User: The target is an IS630 transposase-related protein from Akkermansia, possibly a single domain of it, and the binder is a nanobody.

Target: MTPQEFIDYLAETHNIKPSQAILKAAELLAVTKWLVYRWLNGEKNPHPGKLKHMQKIIECDALEKRVKELEEKLNQQ

Starting nanobody: QVQLQESGGGLVQAGGSLRLSCAASGSTDLILQMGWYRQAPGKQREFVAISIPGRLLYAGSVKGRFTISRDNAKNTVYLQMNSLEPEDTAVYYCNVLRFSKDYWGQGTQVTVSA

Predicted structure:
Amino acid sequence: MTPQEFIDYLAETHNIKPSQAILKAAELLAVTKWLVYRWLNGEKNPHPGKLKHMQKIIECDALEKRVKELEEKLNQQ
Amino acid sequence: QVQLQESGGGLVQAGGSLRLSCAASGSTDLILQMGWYRQAPGKQREFVAISIPGRLLYAGSVKGRFTISRDNAKNTVYLQMNSLEPEDTAVYYCNVLRFSKDYWGQGTQVTVSA
């Protein structure tokens, strides 16, 4: 997964502008927004540990959504 | 990216038992959810059971009869099906959720005769 793919994910998932998604990414990953911009413009590559952190954020979000959907269906029966 | 191999399906009389297995291979790191769905002829695929960290969820129609379990070291999920009824007849699909994408096995047929 690339930093641009992660920013696109955050923008879509939270219904926010790309600039706000960059700020959210910086907060979630505990880095500066300037480092995120450097990743996006190709001046620097993320550490493998940061790439893995991006992946885990997406996976945990997807799991939480799936559980919520299934629990809602079960409660409506 | 993720390949799923199911086994353990077959023909069984009502009241009987079967155990399904599904091994995941490929890009299997960070797989938090593994589970089972089923599809009977002419019906939509329906939820059966999922295993996630700290919890198991079951469809109401199988609760108390089916038990999901998981061996994380082998990336394998199991479905123990007891007290089988003809209404359990379906193709059973293994499911993994990874990076907001569902992965499915090819399915294994379970047929419960009266």

Where does the nanobody sit?

Model: On a mostly helical surface. Its CDR1 and CDR3 loops meet the target around Glu59, Leu63 and Arg66, while CDR2 and the framework extend over Val67, Leu70 and Leu74. Numbering runs sequentially along each chain, without an antibody scheme. All structures and outcomes here are computed predictions, untested by experiment.

User: What happens on changing the binder's Asp102 to Leu?

Model: The variant is predicted to bind worse. This CDR3 aspartate forms a salt bridge with target Arg66, which leucine cannot do. The variant has no reliable pose, so that explanation is an inference.

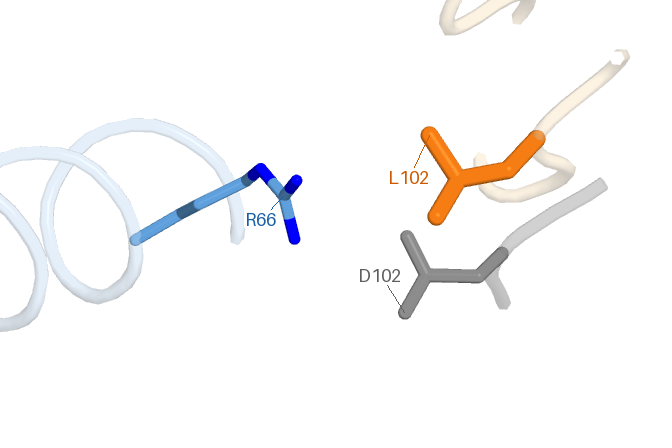
Asp102 to Leu, with the old side chain gray, the new one orange and target Arg66 blue. Each close-up shows one of several predicted models, with close polar atoms joined by dashes; only those that persist from model to model count as bonds in the text.

User: And Phe99 to Leu, also in CDR3?

Model: It is predicted to bind better and becomes the running best. Leucine keeps the contact with target Gln55 and the backbone hydrogen bond to Glu59, and adds packing against Ile58 and Glu59. The smaller side chain may fit this helix more closely.

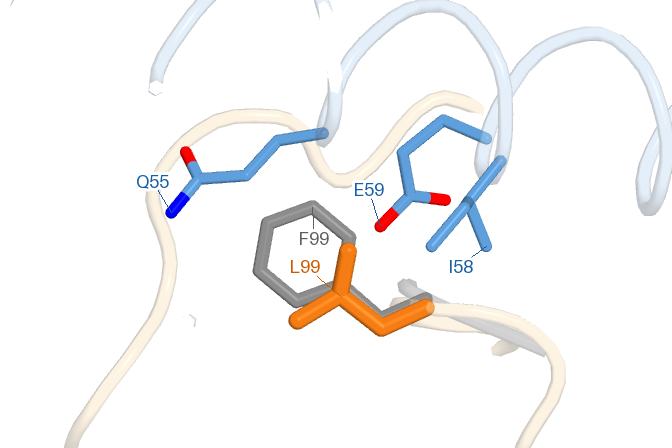
Phe99 to Leu beside target Gln55, Ile58 and Glu59.

User: What about Asn95 to Arg?

Model: This is predicted to destabilize the complex greatly. The CDR3 asparagine just grazes target Arg66. Another positive charge there could be repelled, though the variant's placement is uncertain.

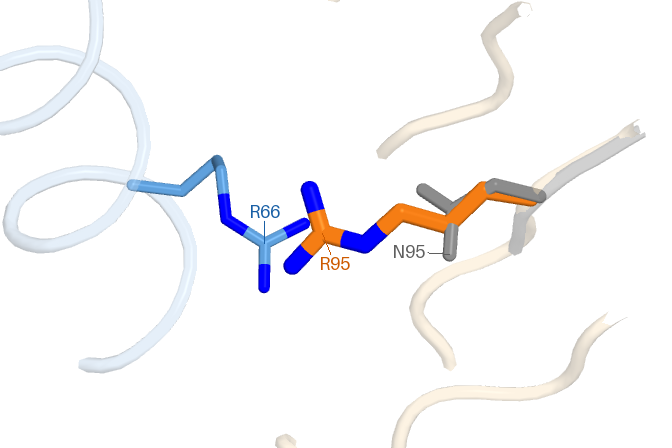
Asn95 to Arg, overlaid on the earlier pose, near target Arg66.

User: How does Tyr58 to Trp fare in CDR2?

Model: It is far inferior by the score. Either ring only brushes target Leu74, so the contacts do not explain the drop.

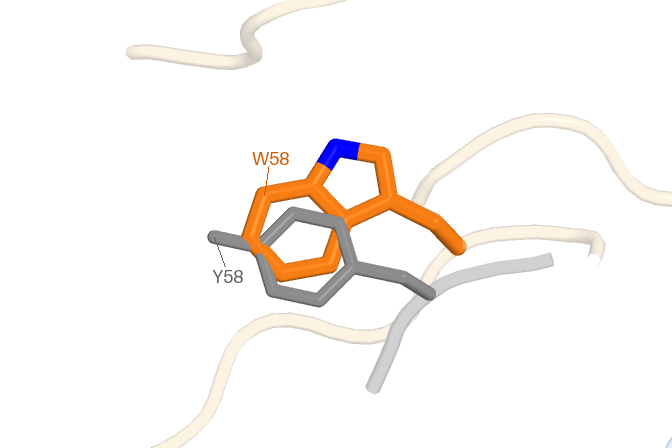
Tyr58 to Trp, with no target residue near enough to draw.

User: And Arg98 to Ala, in CDR3?

Model: Predicted binding is much worse. Arginine makes only slight contact with target Glu59, and the variant has no dependable pose. Losing a positive charge near an acidic surface may contribute.

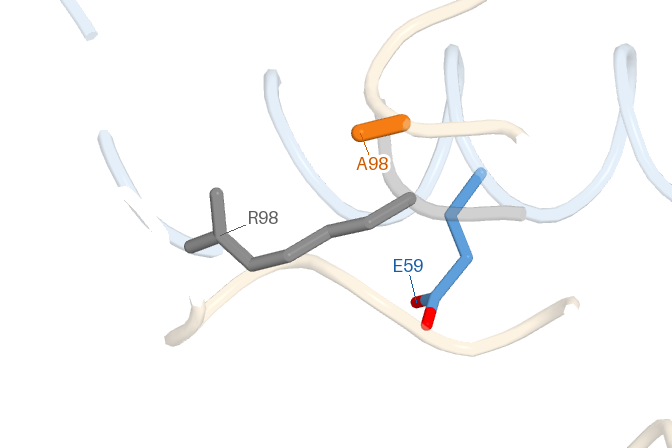
Arg98 to Ala near target Glu59.

User: What about Arg98 to His?

Model: It is about level by the score, so arginine stays. Histidine grazes target Glu59 much as arginine does, while binder Leu99 loses target Ile58. A sizeable polar residue may suffice in this design.

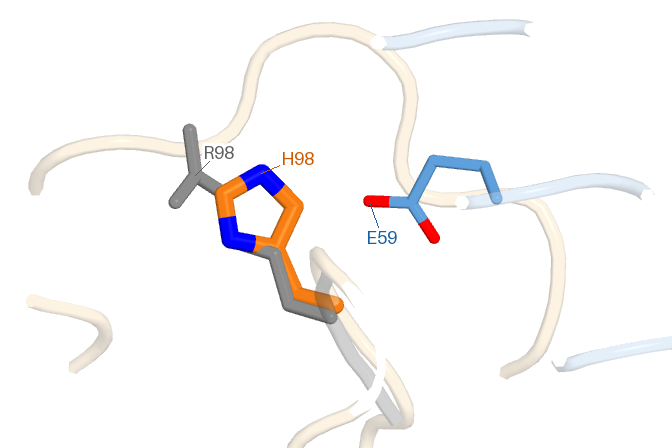
Arg98 to His near target Glu59.

User: What do Leu30 to Val and Ser100 to Trp do together?

Model: They are predicted to stabilize the complex greatly, and both join the running best. In CDR1, valine keeps leucine's current contact with target Gln55 and adds Glu59. In CDR3, serine hardly reaches the target, whereas tryptophan lies against Glu5, Asp8, Tyr9, Glu12 and Ile58 and hydrogen bonds to Glu12. Its broad ring and NH group plausibly suit this partly greasy, partly acidic patch. Among other shifts, binder Asp29 gains a hydrogen bond to the backbone of target Met1. This variant cannot separate the two substitutions' contributions.

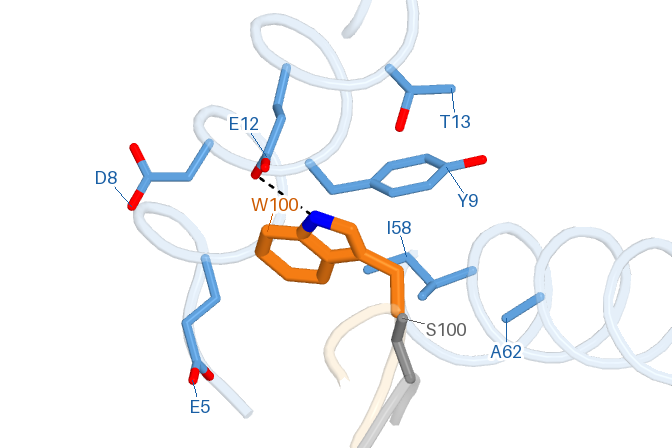
Ser100 to Trp among target Glu5, Asp8, Tyr9, Glu12 and Ile58.

User: And Leu32 to Trp with Asp102 to Gln?

Model: The pair is far inferior by the score. In CDR1, tryptophan touches target Glu59 and Leu63, just as leucine does. Glutamine replaces the salt bridge to target Arg66 with a glancing contact. The lost charge is a plausible cause, but added bulk may matter too.

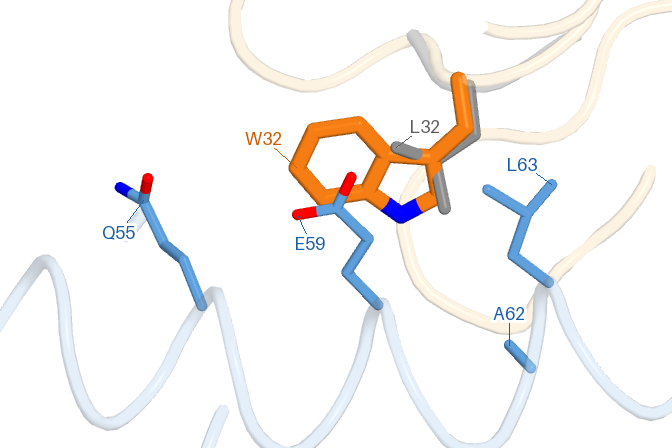
Leu32 to Trp beside target Glu59 and Leu63.

User: How about Ile52 to Met with Lys101 to Met?

Model: This variant is predicted to bind much worse. In CDR2, Met52 rests on target Val67, which isoleucine only skims. In CDR3, Met101 loses lysine's faint contact with target Glu12. The extra packing may not repay the lost charge attraction.

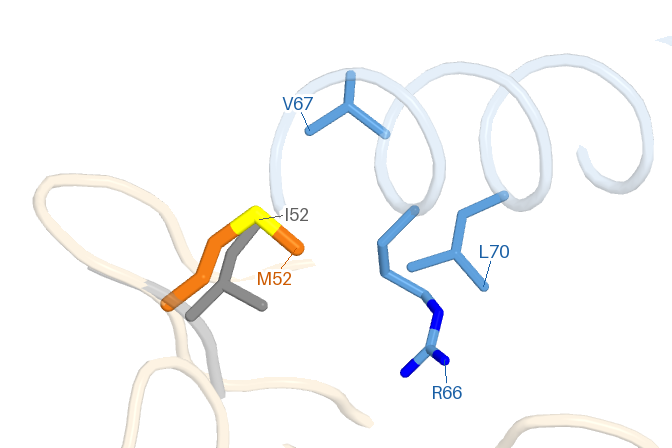
Ile52 to Met near target Arg66, Val67 and Leu70.

User: What follows from Ile50 to Leu and Leu99 to Val?

Model: A large predicted destabilization. Leu50 in CDR2 loosens isoleucine's packing on target Leu70, and Val99 keeps target Ile58 but trades Met1 for Gln55. Binder Leu32 and Pro53 also lose target Leu63. Both substitutions remain hydrophobic, which suggests that shape matters.

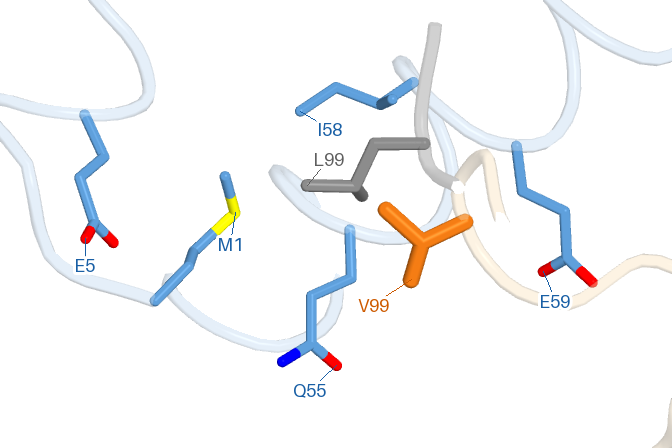
Leu99 to Val near target Met1, Gln55 and Ile58.

User: And Trp100 to Arg?

Model: By the score, it is far inferior. Arginine retains target Tyr9 and Ile58 but loses Glu5, Asp8 and Glu12, and the pose shifts. A complementary charge apparently cannot replace the broad ring.

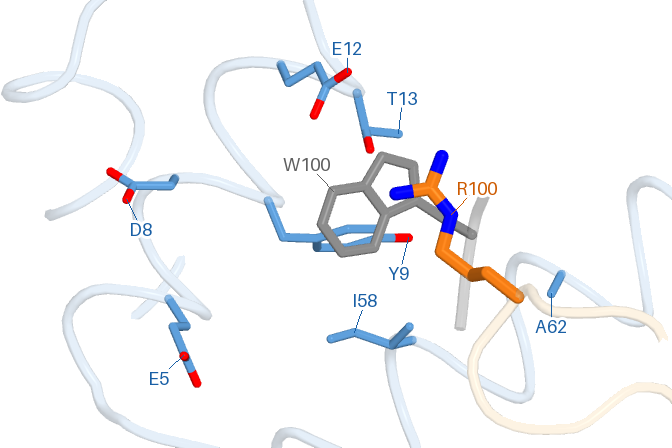
Trp100 to Arg among target Glu5, Tyr9, Glu12 and Ile58.

User: What about Asp29 to Glu with Asp102 to Lys?

Model: Binding is predicted to be far worse. In the running best, Asp29 bonds to the backbone of target Met1 and Asp102 pairs with target Arg66. The variant cannot be placed reliably, but lysine could repel that arginine, and the longer glutamate could misalign the hydrogen bond.

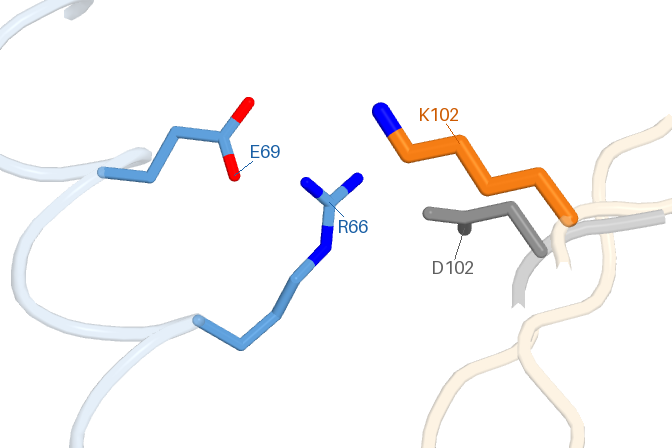
Asp102 to Lys near target Arg66 and Glu69.

User: And Leu32 to Phe with Arg98 to Glu?

Model: They are predicted to destabilize the complex severely. Phenylalanine loses target Leu63 and scarcely meets Glu59. Binder Arg98 by now forms a salt bridge with target Glu5, while glutamate finds no steady partner. Poorer packing and charge repulsion may both contribute.

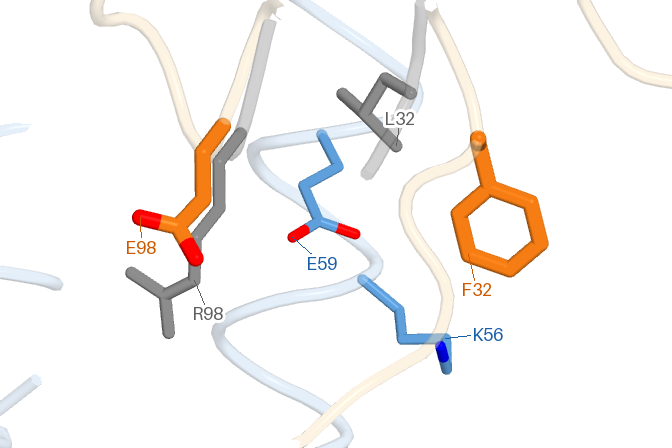
Leu32 to Phe and Arg98 to Glu, with the old binder overlaid on the new pose, near target Lys56 and Glu59.

User: How does Trp100 to Asp fare?

Model: It is predicted to bind much worse. Aspartate keeps only target Tyr9 and Ile58, losing the hydrogen bond to Glu12. It puts a negative charge among acids, but since arginine also fares badly, losing the ring is the likelier shared cause.

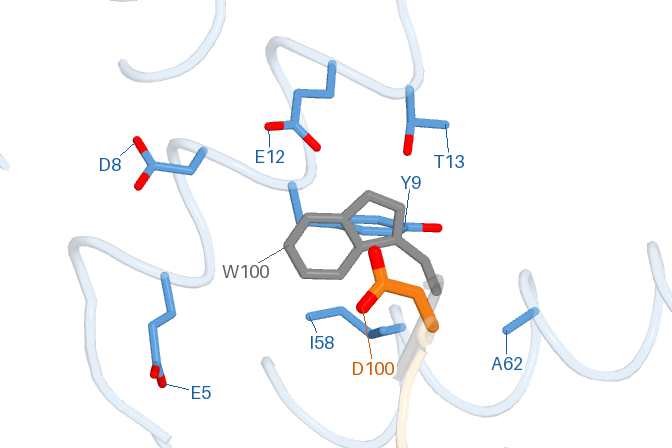
Trp100 to Asp among target Asp8, Tyr9, Glu12 and Ile58.

User: What about Ala59 to Trp, in CDR2?

Model: This variant is superior by the score and becomes the running best. Alanine hardly reaches target Leu74 and Gln77, whereas tryptophan rests against Lys73 and Gln77, probably covering more of the helix end. Binder Glu46 also gains a salt bridge with target Lys73.

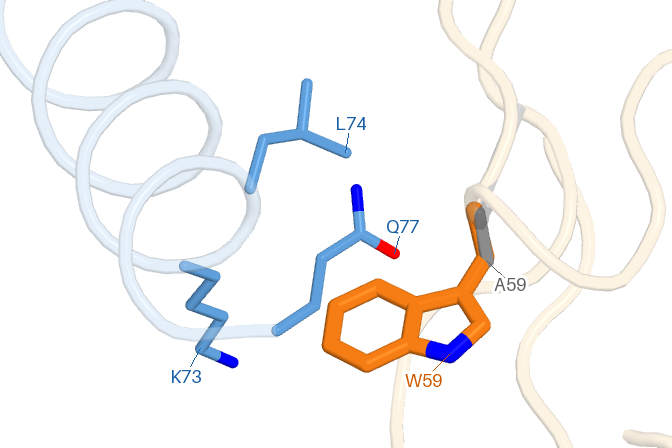
Ala59 to Trp beside target Lys73, Leu74 and Gln77.

User: And Ile52 to Ser with Leu57 to Ala?

Model: Predicted binding is far worse. Isoleucine skims target Val67 and leucine sits on target Leu70, but neither smaller replacement holds a contact. Binder Phe47 also loses target Lys73 and Leu74. Trimming CDR2 probably leaves this hydrophobic stretch less well covered.

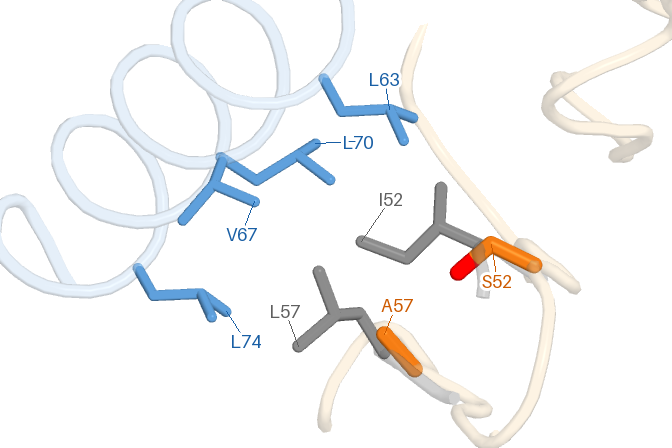
Ile52 to Ser and Leu57 to Ala near target Leu63, Val67, Leu70 and Leu74.

User: What does Arg98 to His do in the present running best?

Model: Here it is far inferior by the score. Histidine loses the salt bridge to target Glu5, and binder Leu99 loses target Met1 and Glu5. The same substitution is about neutral before that bridge forms, so its cost seems to depend on the surrounding interface.

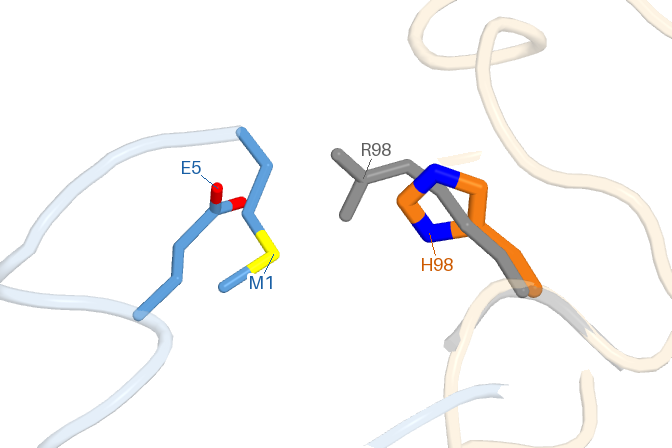
Arg98 to His near target Met1 and Glu5.

User: How about Leu32 to Met with Asn95 to Leu?

Model: The complex is predicted to be much less stable. Leu32 lies against target Glu59 and Leu63, and Asn95 grazes target Arg66. With no trustworthy pose for the variant, the cause stays unclear.

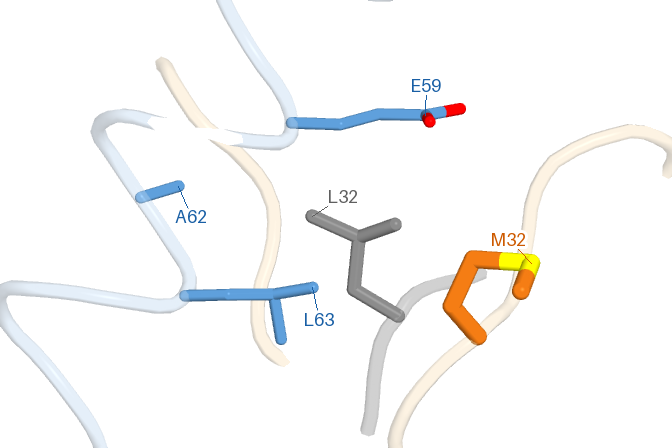
Leu32 to Met, overlaid on the earlier pose, near target Glu59, Ala62 and Leu63.

User: And Asp29 to Trp, in CDR1?

Model: It is predicted to bind far worse. Tryptophan trades the hydrogen bond to target Met1 for packing on Gln55. Binder Gln33 loses its hydrogen bond to target Arg66, and binder Arg98 its bridge to target Glu5. The new packing apparently cannot offset these polar losses.

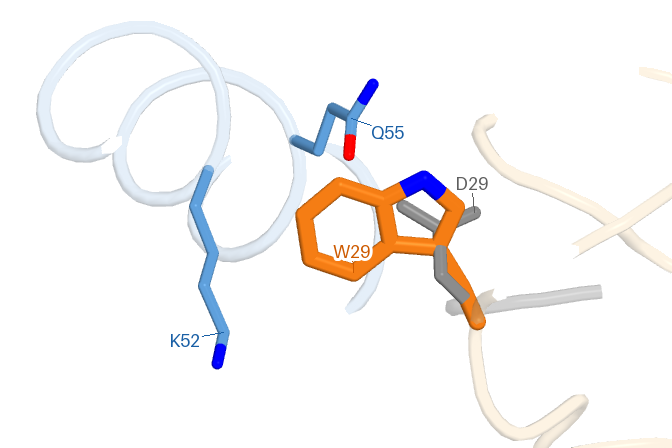
Asp29 to Trp, with the old binder overlaid on the new pose, near target Lys52 and Gln55.

User: Which design is best overall?

Model: The one carrying Leu30 to Val, Ala59 to Trp, Phe99 to Leu and Ser100 to Trp. It is predicted to bind far better than the start, with a confidently modelled interface.

Final nanobody: QVQLQESGGGLVQAGGSLRLSCAASGSTDVILQMGWYRQAPGKQREFVAISIPGRLLYWGSVKGRFTISRDNAKNTVYLQMNSLEPEDTAVYYCNVLRLWKDYWGQGTQVTVSA

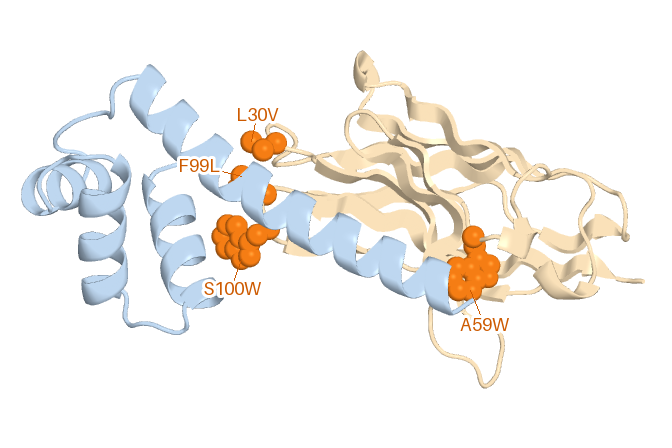
The final complex, with the target pale blue, the binder pale orange and the side chains that differ from the start as orange spheres.

User: What does this target want from a binder?

Model: The predictions favor tryptophan at both ends of the binder's interface: position 100 against target Tyr9, Glu12 and Ile58, and position 59 against target Lys73 and Gln77. Between them, they favor closely fitting aliphatic side chains, with Leu99 on target Ile58, Leu32 on target Leu63, and Ile50 and Leu57 on target Leu70. They also favor keeping polar partners: Asp102 and Gln33 for target Arg66, Arg98 for target Glu5, and Asp29 for the backbone of target Met1.

They disfavor removing those charges, placing positive residues near target Arg66, or swapping binder Trp100 for a charged residue. Aromatics at binder position 32 and smaller residues at 52 and 57 also look unfavorable, though that evidence comes from paired substitutions. Bulk alone is not rewarded: tryptophan is predicted to help at binder position 59 but to hurt at 58 and 29.